# Mutating an antibody Fv against a bacterial HPr family phosphocarrier protein

The target is a bacterial HPr family phosphocarrier protein.

Target sequence (residues cited without a prefix): MREITYVLKAPMGLHGRPAGLLAGAAGKYKCAIEVGSPAKMVNAKRVIGVMALTLKQGNEVTMTFDGDDEEAAAAFFADFLEKNV

Starting Fv (heavy chain H: and light chain L:, each numbered sequentially): VH: QVQLVQSGAELKKPGSSVKVSCKASGYTLTDSFMNWVKQAPGQGLEWIGRIRPSDDKTHYNQDFKDKATLTVDKSTNTAYMELSSLRSEDTAVYYCARKLLNALADWGQGTLVTVSS VL: DIQMTQSPSTLSASVGDRVTITCKASENVFHALSWYQQKPGKAPKLLIYGASNLQTGVPSRFSGSGSGTDFTLTISSLQPDDFATYYCGQLYSRPITFGQGTKVEVK

Folding the sequences together gives this model.
Amino acid sequence: MREITYVLKAPMGLHGRPAGLLAGAAGKYKCAIEVGSPAKMVNAKRVIGVMALTLKQGNEVTMTFDGDDEEAAAAFFADFLEKNV
Amino acid sequence: QVQLVQSGAELKKPGSSVKVSCKASGYTLTDSFMNWVKQAPGQGLEWIGRIRPSDDKTHYNQDFKDKATLTVDKSTNTAYMELSSLRSEDTAVYYCARKLLNALADWGQGTLVTVSS
Amino acid sequence: DIQMTQSPSTLSASVGDRVTITCKASENVFHALSWYQQKPGKAPKLLIYGASNLQTGVPSRFSGSGSGTDFTLTISSLQPDDFATYYCGQLYSRPITFGQGTKVEVK
Repeated sequence: MREITYVLKAPMGLHGRPAGLLAGAAGKYKCAIEVGSPAKMVNAKRVIGVMALTLKQGNEVTMTFDGDDEEAAAAFFADFLEKNV
Repeated sequence: QVQLVQSGAELKKPGSSVKVSCKASGYTLTDSFMNWVKQAPGQGLEWIGRIRPSDDKTHYNQDFKDKATLTVDKSTNTAYMELSSLRSEDTAVYYCARKLLNALADWGQGTLVTVSS
Repeated sequence: DIQMTQSPSTLSASVGDRVTITCKASENVFHALSWYQQKPGKAPKLLIYGASNLQTGVPSRFSGSGSGTDFTLTISSLQPDDFATYYCGQLYSRPITFGQGTKVEVK
């Protein structure tokens, strides 16, 4: 299992297009992926759940990766979060 | 401000169990992941596992999955670790530690568990 | 599991010395590396998180550097309060793993 934690820098946080892009990219991996905060983690592959997190600028976001391709997924999303959120 | 206060030292016989408490103050338990760490006498740090208090999801170090059970009581803002079937090699100081970002930011004072016949 | 190897295991130093401790991960942990100080009978204390970020309340003589697999903790001018054991830990991959420790002792 891999885990990454990031502080959202984007003014609008993780909503709208970034949430859709995150869910779409997560769907390409076989491993189980969660996203959220310690208070609430959701399936990252479900765009509605990701959008419902309502994570904003300055909030901590955590992603976890569990399965065969977890290393590749974690590496991709480490870059994704830095560039898009 | 953030403070983790653990229950006192325990002297136990082989085959018994022990439940260590970790009471949090200065934050709400569900706002962070709670970890547990073992330090045997004169040894380094060994991660036992962690719990996500919001939904009780746990992950254990494989070496502890049949030894340790992690729980929380949200109403008292307290995390617990139970060690079962105690043996002499379970003698150690046990720490609770709160994860913040990419680190174990706040630590309890430790609970010495001594197992002797 | 990701193995964390610290060097040296023991270090003798004098007040005022520059002290360097290294930590090597067996696999890429990106920046998910932290440094802890522990004194006898006390809990570990966080010094550095995210490889290079100084924790609040920690003296600026402590600094961390590195990413991926090779990490360094530096104490620019050792003080009497700094004689302790230091651990690195990675929180990227489960199980969370720590280095074996580096004891910094008076020369």

All structures and outcomes here are computed predictions, untested by experiment.

1. The first trial is H:Arg50His + H:Asn102Arg + L:Tyr92Phe. H:Arg50 forms a salt bridge with target Glu3, and H:Asn102 grazes Thr5. L:Tyr92 lies against Arg2, Ile4 and Ala74 and pairs its backbone with that of Glu3. The combination is computed to be strongly unfavorable. No reliable pose emerges to show which mutation is responsible, and the starting Fv remains the parent sequence.

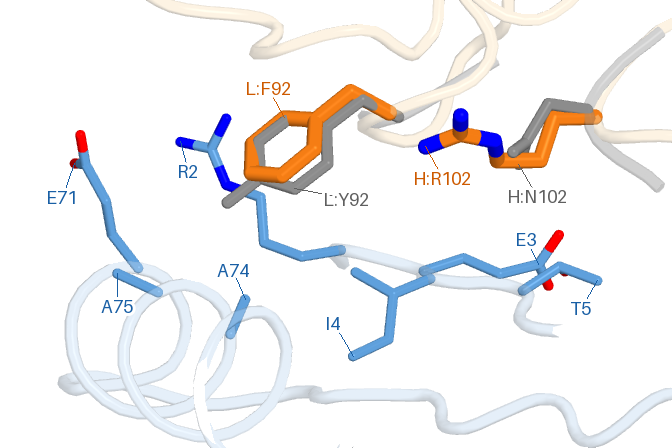
L:Tyr92Phe + H:Asn102Arg are overlaid on the parent pose near Arg2, Glu3, Ile4, Thr5 and Ala74, with old side chains gray, new ones orange and target residues blue. Only one of the repeated predictions is pictured each time, with dashes for its possible hydrogen bonds; only those that persist from model to model count as bonds in the text.

2. H:Asp31Glu + L:Leu91Trp enlarges two residues that only brush Pro38 and Glu3, respectively. The pair is expected to hurt. Both contacts stay marginal, and H:Leu101 gains packing against Val7, so the contacts do not explain the result.

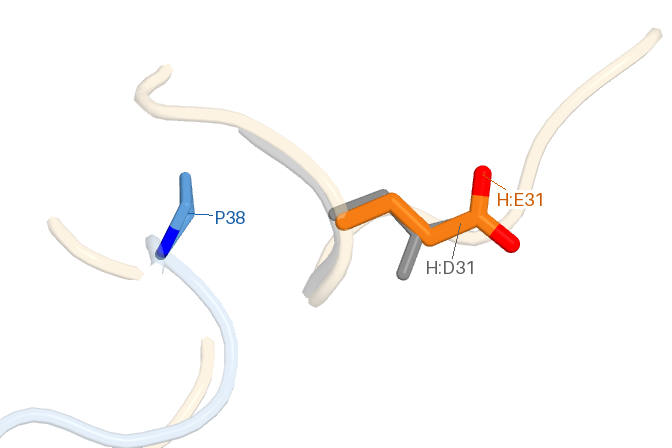
H:Asp31Glu is shown beside Pro38.

3. H:Thr30Phe + H:Phe33Ile + H:Arg50Met replaces a threonine at the fringe of the Pro38–Ala39 loop, a ring resting on Pro38 and a charged partner of Glu3. The outcome is computed to be neutral, and the parent sequence stays. H:Phe30 now meets Ala39, while H:Ile33 hardly reaches Pro38 and H:Met50 makes no lasting contact. The new packing may offset the losses.

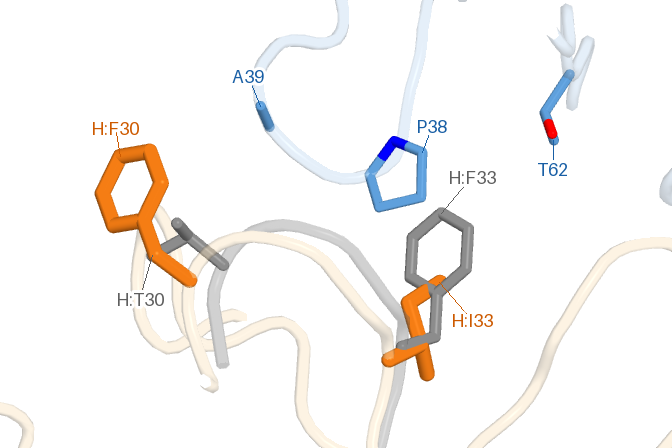
H:Thr30Phe + H:Phe33Ile appear with Pro38, Ala39 and Thr62.

4. H:Arg52Tyr + H:His59Tyr alters CDR-H2, where the arginine pairs with Glu34 and leans on Met41, and the histidine touches Met1. This trial is computed to be unfavorable. The tyrosines keep both methionine contacts, and H:Phe33 gains Thr62, but the extra packing probably cannot replace the lost salt bridge.

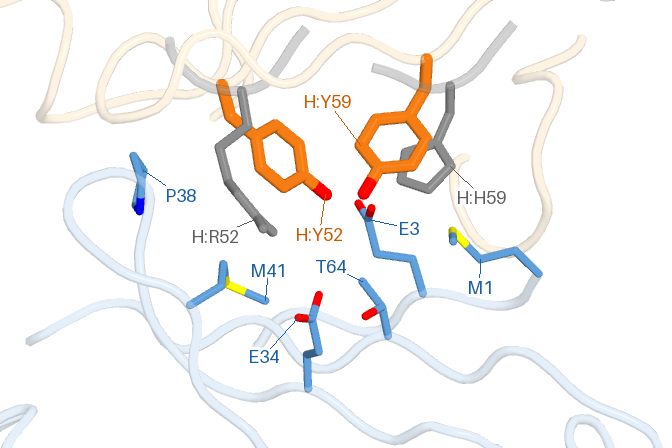
H:Arg52Tyr + H:His59Tyr are drawn near Met1, Glu34 and Met41.

5. In H:Leu101Trp + L:Ser93Pro, the original leucine contacts Glu60 through packing and a backbone hydrogen bond, and the serine touches and hydrogen-bonds to Arg2. These mutations are expected to hurt greatly. The resulting pose is uncertain. Proline may distort CDR-L3, or tryptophan may be too bulky for its site.

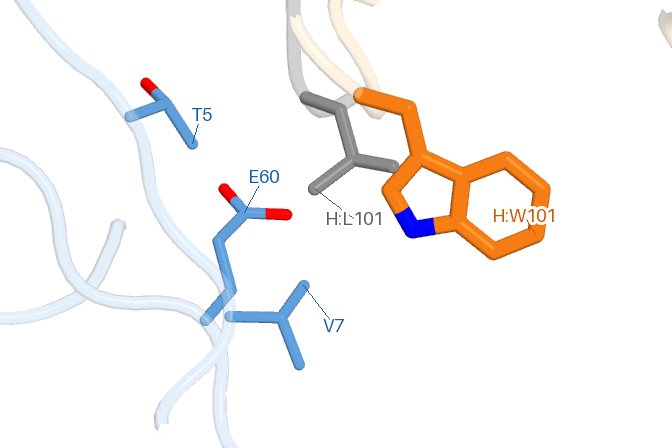
H:Leu101Trp is overlaid on the parent pose beside Thr5, Val7 and Glu60.

6. Next comes H:Ser54Ala + L:Ala32Glu. The serine sits against Ala39 and hydrogen-bonds to the backbone of Pro38 and Ala39, while the CDR-L1 alanine has no stable contact. The pair is computed to be favorable and joins the parent sequence. H:Ala54 keeps only the packing, and L:Glu32 accepts a hydrogen bond from the Thr5 backbone. That new link to a target strand may explain the gain, though neither mutation is tested alone.

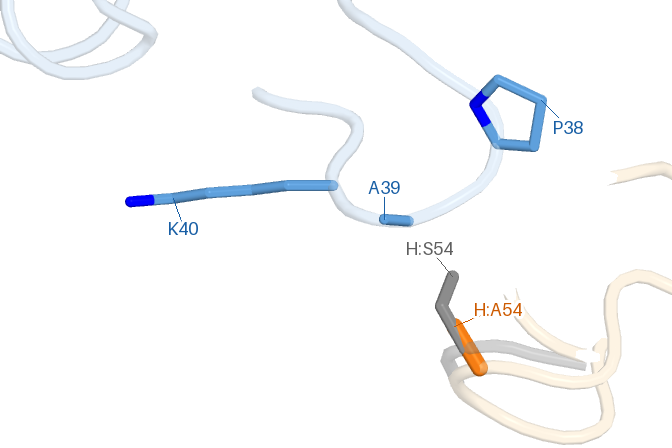
H:Ser54Ala is shown with Pro38, Ala39 and Lys40.

7. H:Lys99Leu replaces a CDR-H3 lysine that forms a salt bridge with Glu3 and a hydrogen bond with Thr5. The mutation is expected to hurt. Leucine can make neither bond, which likely accounts for the result. The light chain also loses the L:Glu32 bond to Thr5 and the packing of L:Phe30 against Ala78.

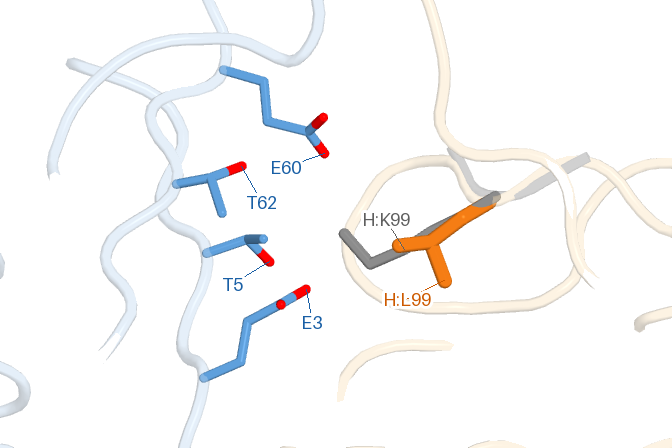
H:Lys99Leu appears among Glu3, Thr5, Glu60 and Thr62.

8. H:Arg50Lys + H:Leu100Phe changes an arginine paired with Glu3 and a leucine that skims Glu60. The computed effect is unfavorable. Both new residues keep those contacts, but two other salt bridges disappear, H:Arg52 to Glu34 and L:Arg94 to Glu3. The cost therefore seems to come from disturbing other interface residues.

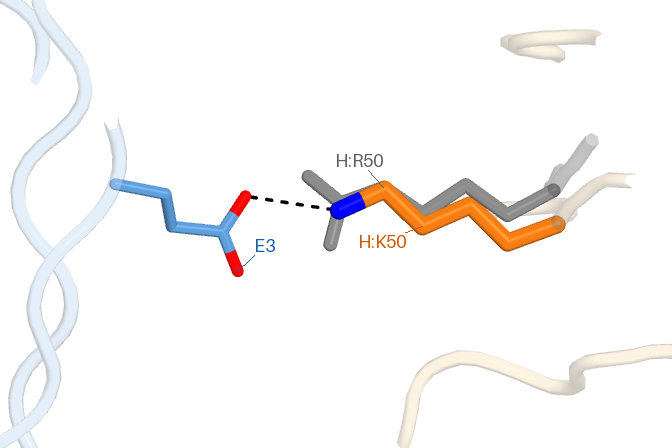
H:Arg50Lys is drawn with Glu3.

9. H:Leu101Tyr puts an aromatic ring in place of the CDR-H3 leucine that contacts Glu60. It is expected to make little difference and is not kept. Tyrosine preserves the backbone bond to Glu60, while its packing moves to Thr5, Tyr6 and Val7, perhaps an even trade.

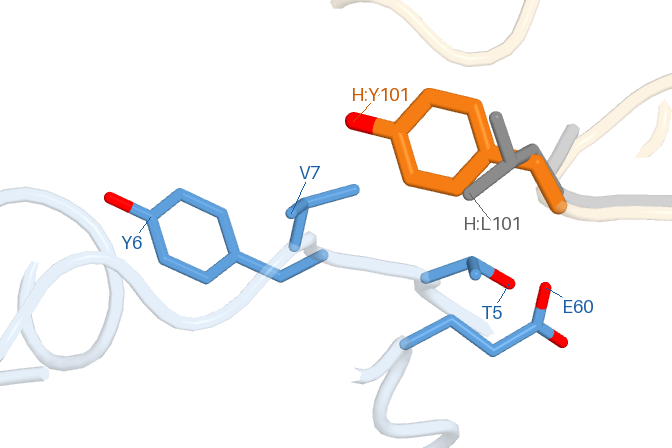
H:Leu101Tyr is shown with Thr5, Tyr6, Val7 and Glu60.

10. H:Phe33Ser + L:Tyr92Leu replaces two rings, one on Pro38 and the other on Arg2, Ile4 and Ala74. This trial is computed to be highly unfavorable. Serine scarcely reaches Pro38. Leucine keeps Arg2 and the backbone bond to Glu3 but loses Ile4 and Ala74, and L:Ser93 releases Arg2. Leucine is plausibly too short to span the target's strand and helix.

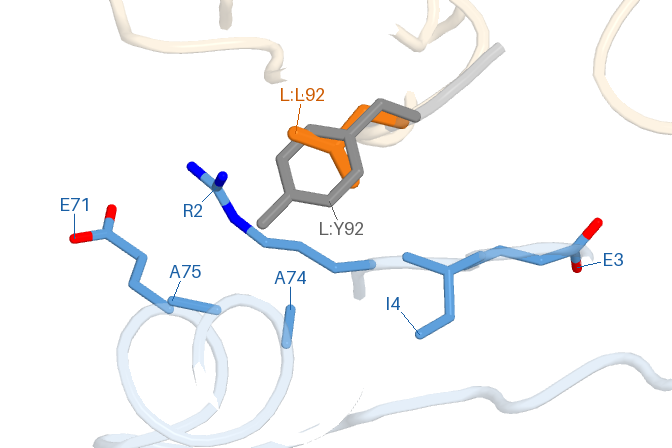
L:Tyr92Leu appears near Arg2, Glu3, Ile4 and Ala74.

11. H:Ser32Leu + L:Tyr92Trp enlarges a serine at the edge of Pro38 and the tyrosine spanning Arg2, Ile4 and Ala74. Together they are expected to hurt severely. No dependable pose is found, so crowding by either larger side chain is only a possibility.

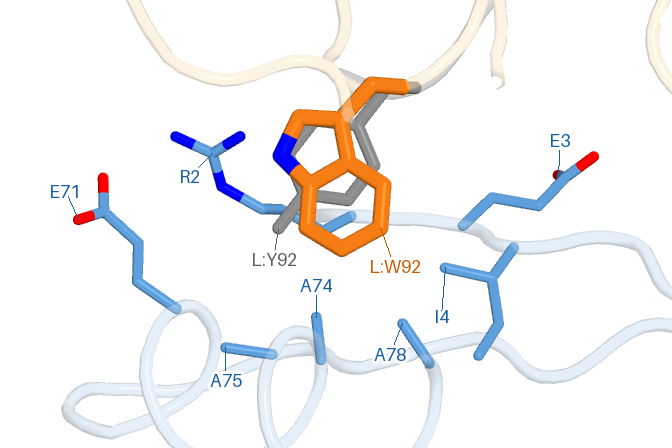
L:Tyr92Trp is drawn with Arg2, Ile4, Ala74, Ala75 and Ala78.

12. H:Phe33Ser + H:Leu101Asn + L:Glu27Thr alters the ring on Pro38, the leucine on Glu60 and a glutamate that pairs with Arg2 close to the like-charged Glu71. The set is computed to be unfavorable. H:Ser33 and L:Thr27 make no stable contact, and H:Asn101 touches Glu60 without the backbone bond. The H:Arg50 salt bridge is lost, as is packing against Met41 and Ala39. These losses apparently outweigh new contacts from H:Asn102 to Glu3 and L:Glu32 to Thr5.

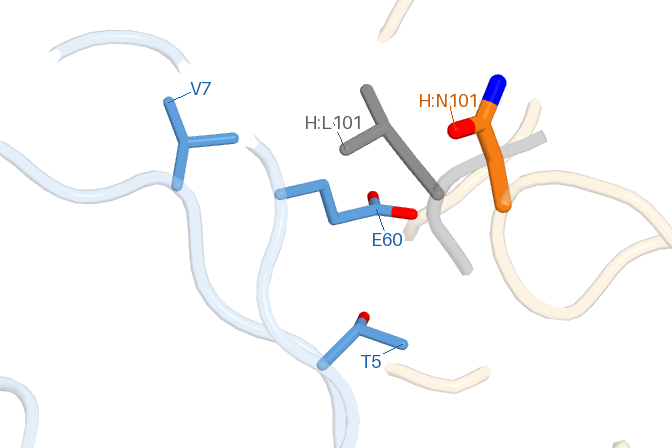
H:Leu101Asn is shown beside Thr5, Val7 and Glu60.

13. H:Asn102Val makes a CDR-H3 residue that grazes Thr5 hydrophobic. The computed effect is neutral, leaving the parent sequence unchanged. Valine touches Thr5 just as lightly, which may be why little changes.

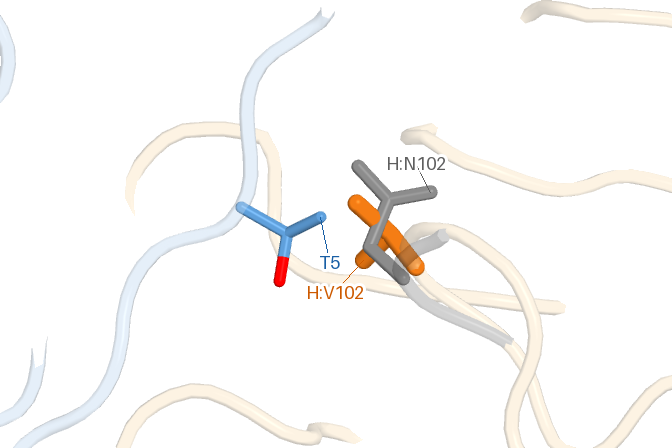
H:Asn102Val appears with Thr5.

14. H:Ser32Ala removes the hydroxyl from a CDR-H1 residue that brushes Pro38. It is expected neither to help nor to hurt and is not carried forward. Alanine keeps the faint contact, suggesting that the hydroxyl contributes little.

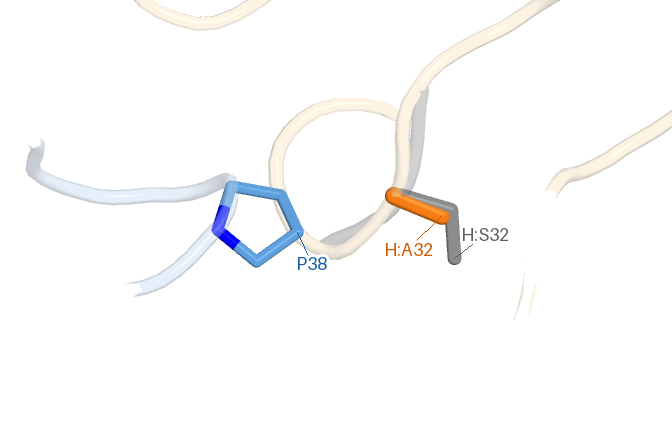
H:Ser32Ala is drawn next to Pro38.

15. H:Leu101Tyr + H:Asn102Val + L:Arg94His changes the leucine on Glu60, the asparagine near Thr5 and a CDR-L3 arginine. That arginine pairs with Glu3 and holds Met1 through packing and a backbone hydrogen bond. The combination is expected to help and becomes the parent sequence. H:Tyr101 covers Thr5, Tyr6 and Val7, and H:Phe33 gains Thr62. L:His94 keeps both Met1 contacts without the salt bridge, while L:Ser93 leaves Arg2. Since each heavy-chain mutation is neutral alone, the gain probably comes from the histidine or from the mutations acting together.

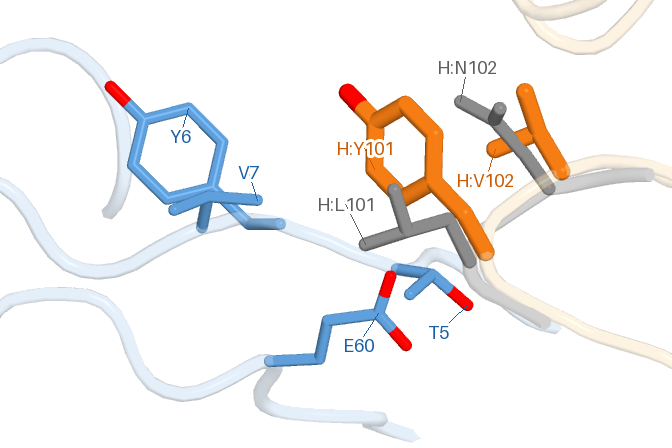
H:Leu101Tyr + H:Asn102Val are shown with Thr5, Tyr6, Val7 and Glu60.

16. H:Arg52Leu + H:Lys99Pro + L:Tyr92Ser replaces salt-bridge partners of Glu34 and Glu3, along with the ring on Arg2, Ile4 and Ala74. The result is computed to be very unfavorable. The Fv cannot be placed reliably, perhaps because three anchoring side chains go at once.

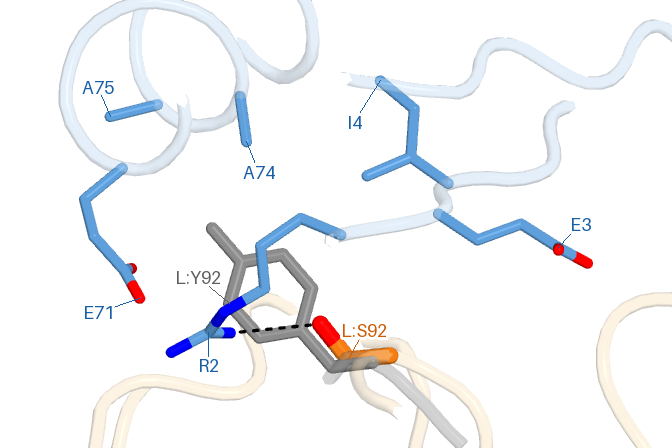
L:Tyr92Ser appears with Arg2, Glu3, Ile4 and Ala74.

17. H:Val102Leu lengthens the hydrophobic side chain that skims Thr5. This mutation is computed to be favorable and is kept. Leucine still only skims Thr5, and L:Glu32 loses its bond to the Thr5 backbone, so the contacts leave the gain unexplained.

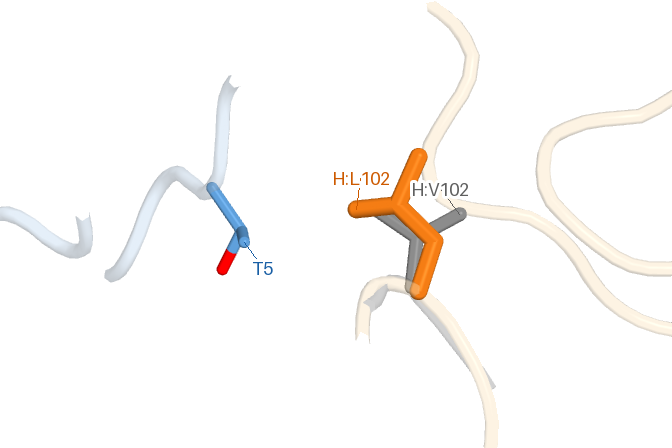
H:Val102Leu is drawn beside Thr5.

The best design carries H:Ser54Ala + H:Leu101Tyr + H:Asn102Leu + L:Ala32Glu + L:Arg94His. It is computed to be far more favorable than the starting Fv, and its interface is predicted with confidence.

Final sequence: VH: QVQLVQSGAELKKPGSSVKVSCKASGYTLTDSFMNWVKQAPGQGLEWIGRIRPADDKTHYNQDFKDKATLTVDKSTNTAYMELSSLRSEDTAVYYCARKLYLALADWGQGTLVTVSS VL: DIQMTQSPSTLSASVGDRVTITCKASENVFHELSWYQQKPGKAPKLLIYGASNLQTGVPSRFSGSGSGTDFTLTISSLQPDDFATYYCGQLYSHPITFGQGTKVEVK

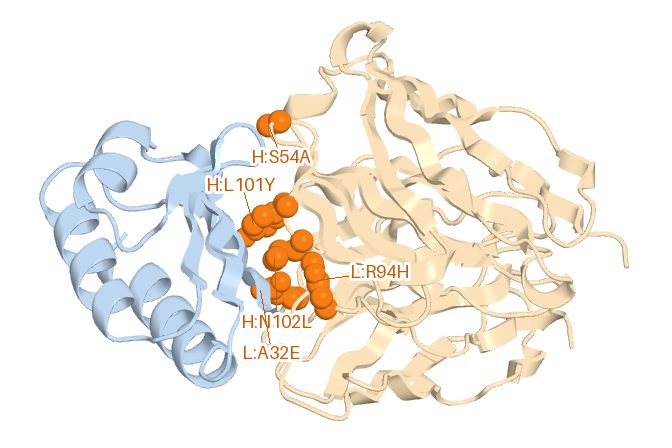
The final complex shows the target in pale blue and the Fv in pale orange, with side chains that differ from the start as orange spheres.

Against this target, the predictions favor positive side chains facing the exposed glutamates. The clearest case is H:Lys99, which engages Glu3 and Thr5. H:Arg52 and H:Lys57 pair with Glu34, although the lysine is never varied. Other partners of Glu3 seem less essential, since H:Arg50 is lost in a neutral trial and L:Arg94 in a favorable one.

The predictions also favor tyrosine at L:92, spanning Arg2, Ile4 and Ala74. Every trial that replaces it is strongly unfavorable, though always alongside other mutations. The preferred design has H:Phe33 on Pro38 and Thr62, H:Tyr101 along Thr5 to Val7, L:His94 on Met1 and a small H:Ala54 against Ala39, introduced together with L:Glu32. At H:102, leucine is favored over valine.

The changes to avoid are removing the charge at H:99 or H:52 and replacing L:Tyr92. Serine at H:33 and proline at H:99 or L:93 also deserve caution, as they appear only in combinations computed to be unfavorable.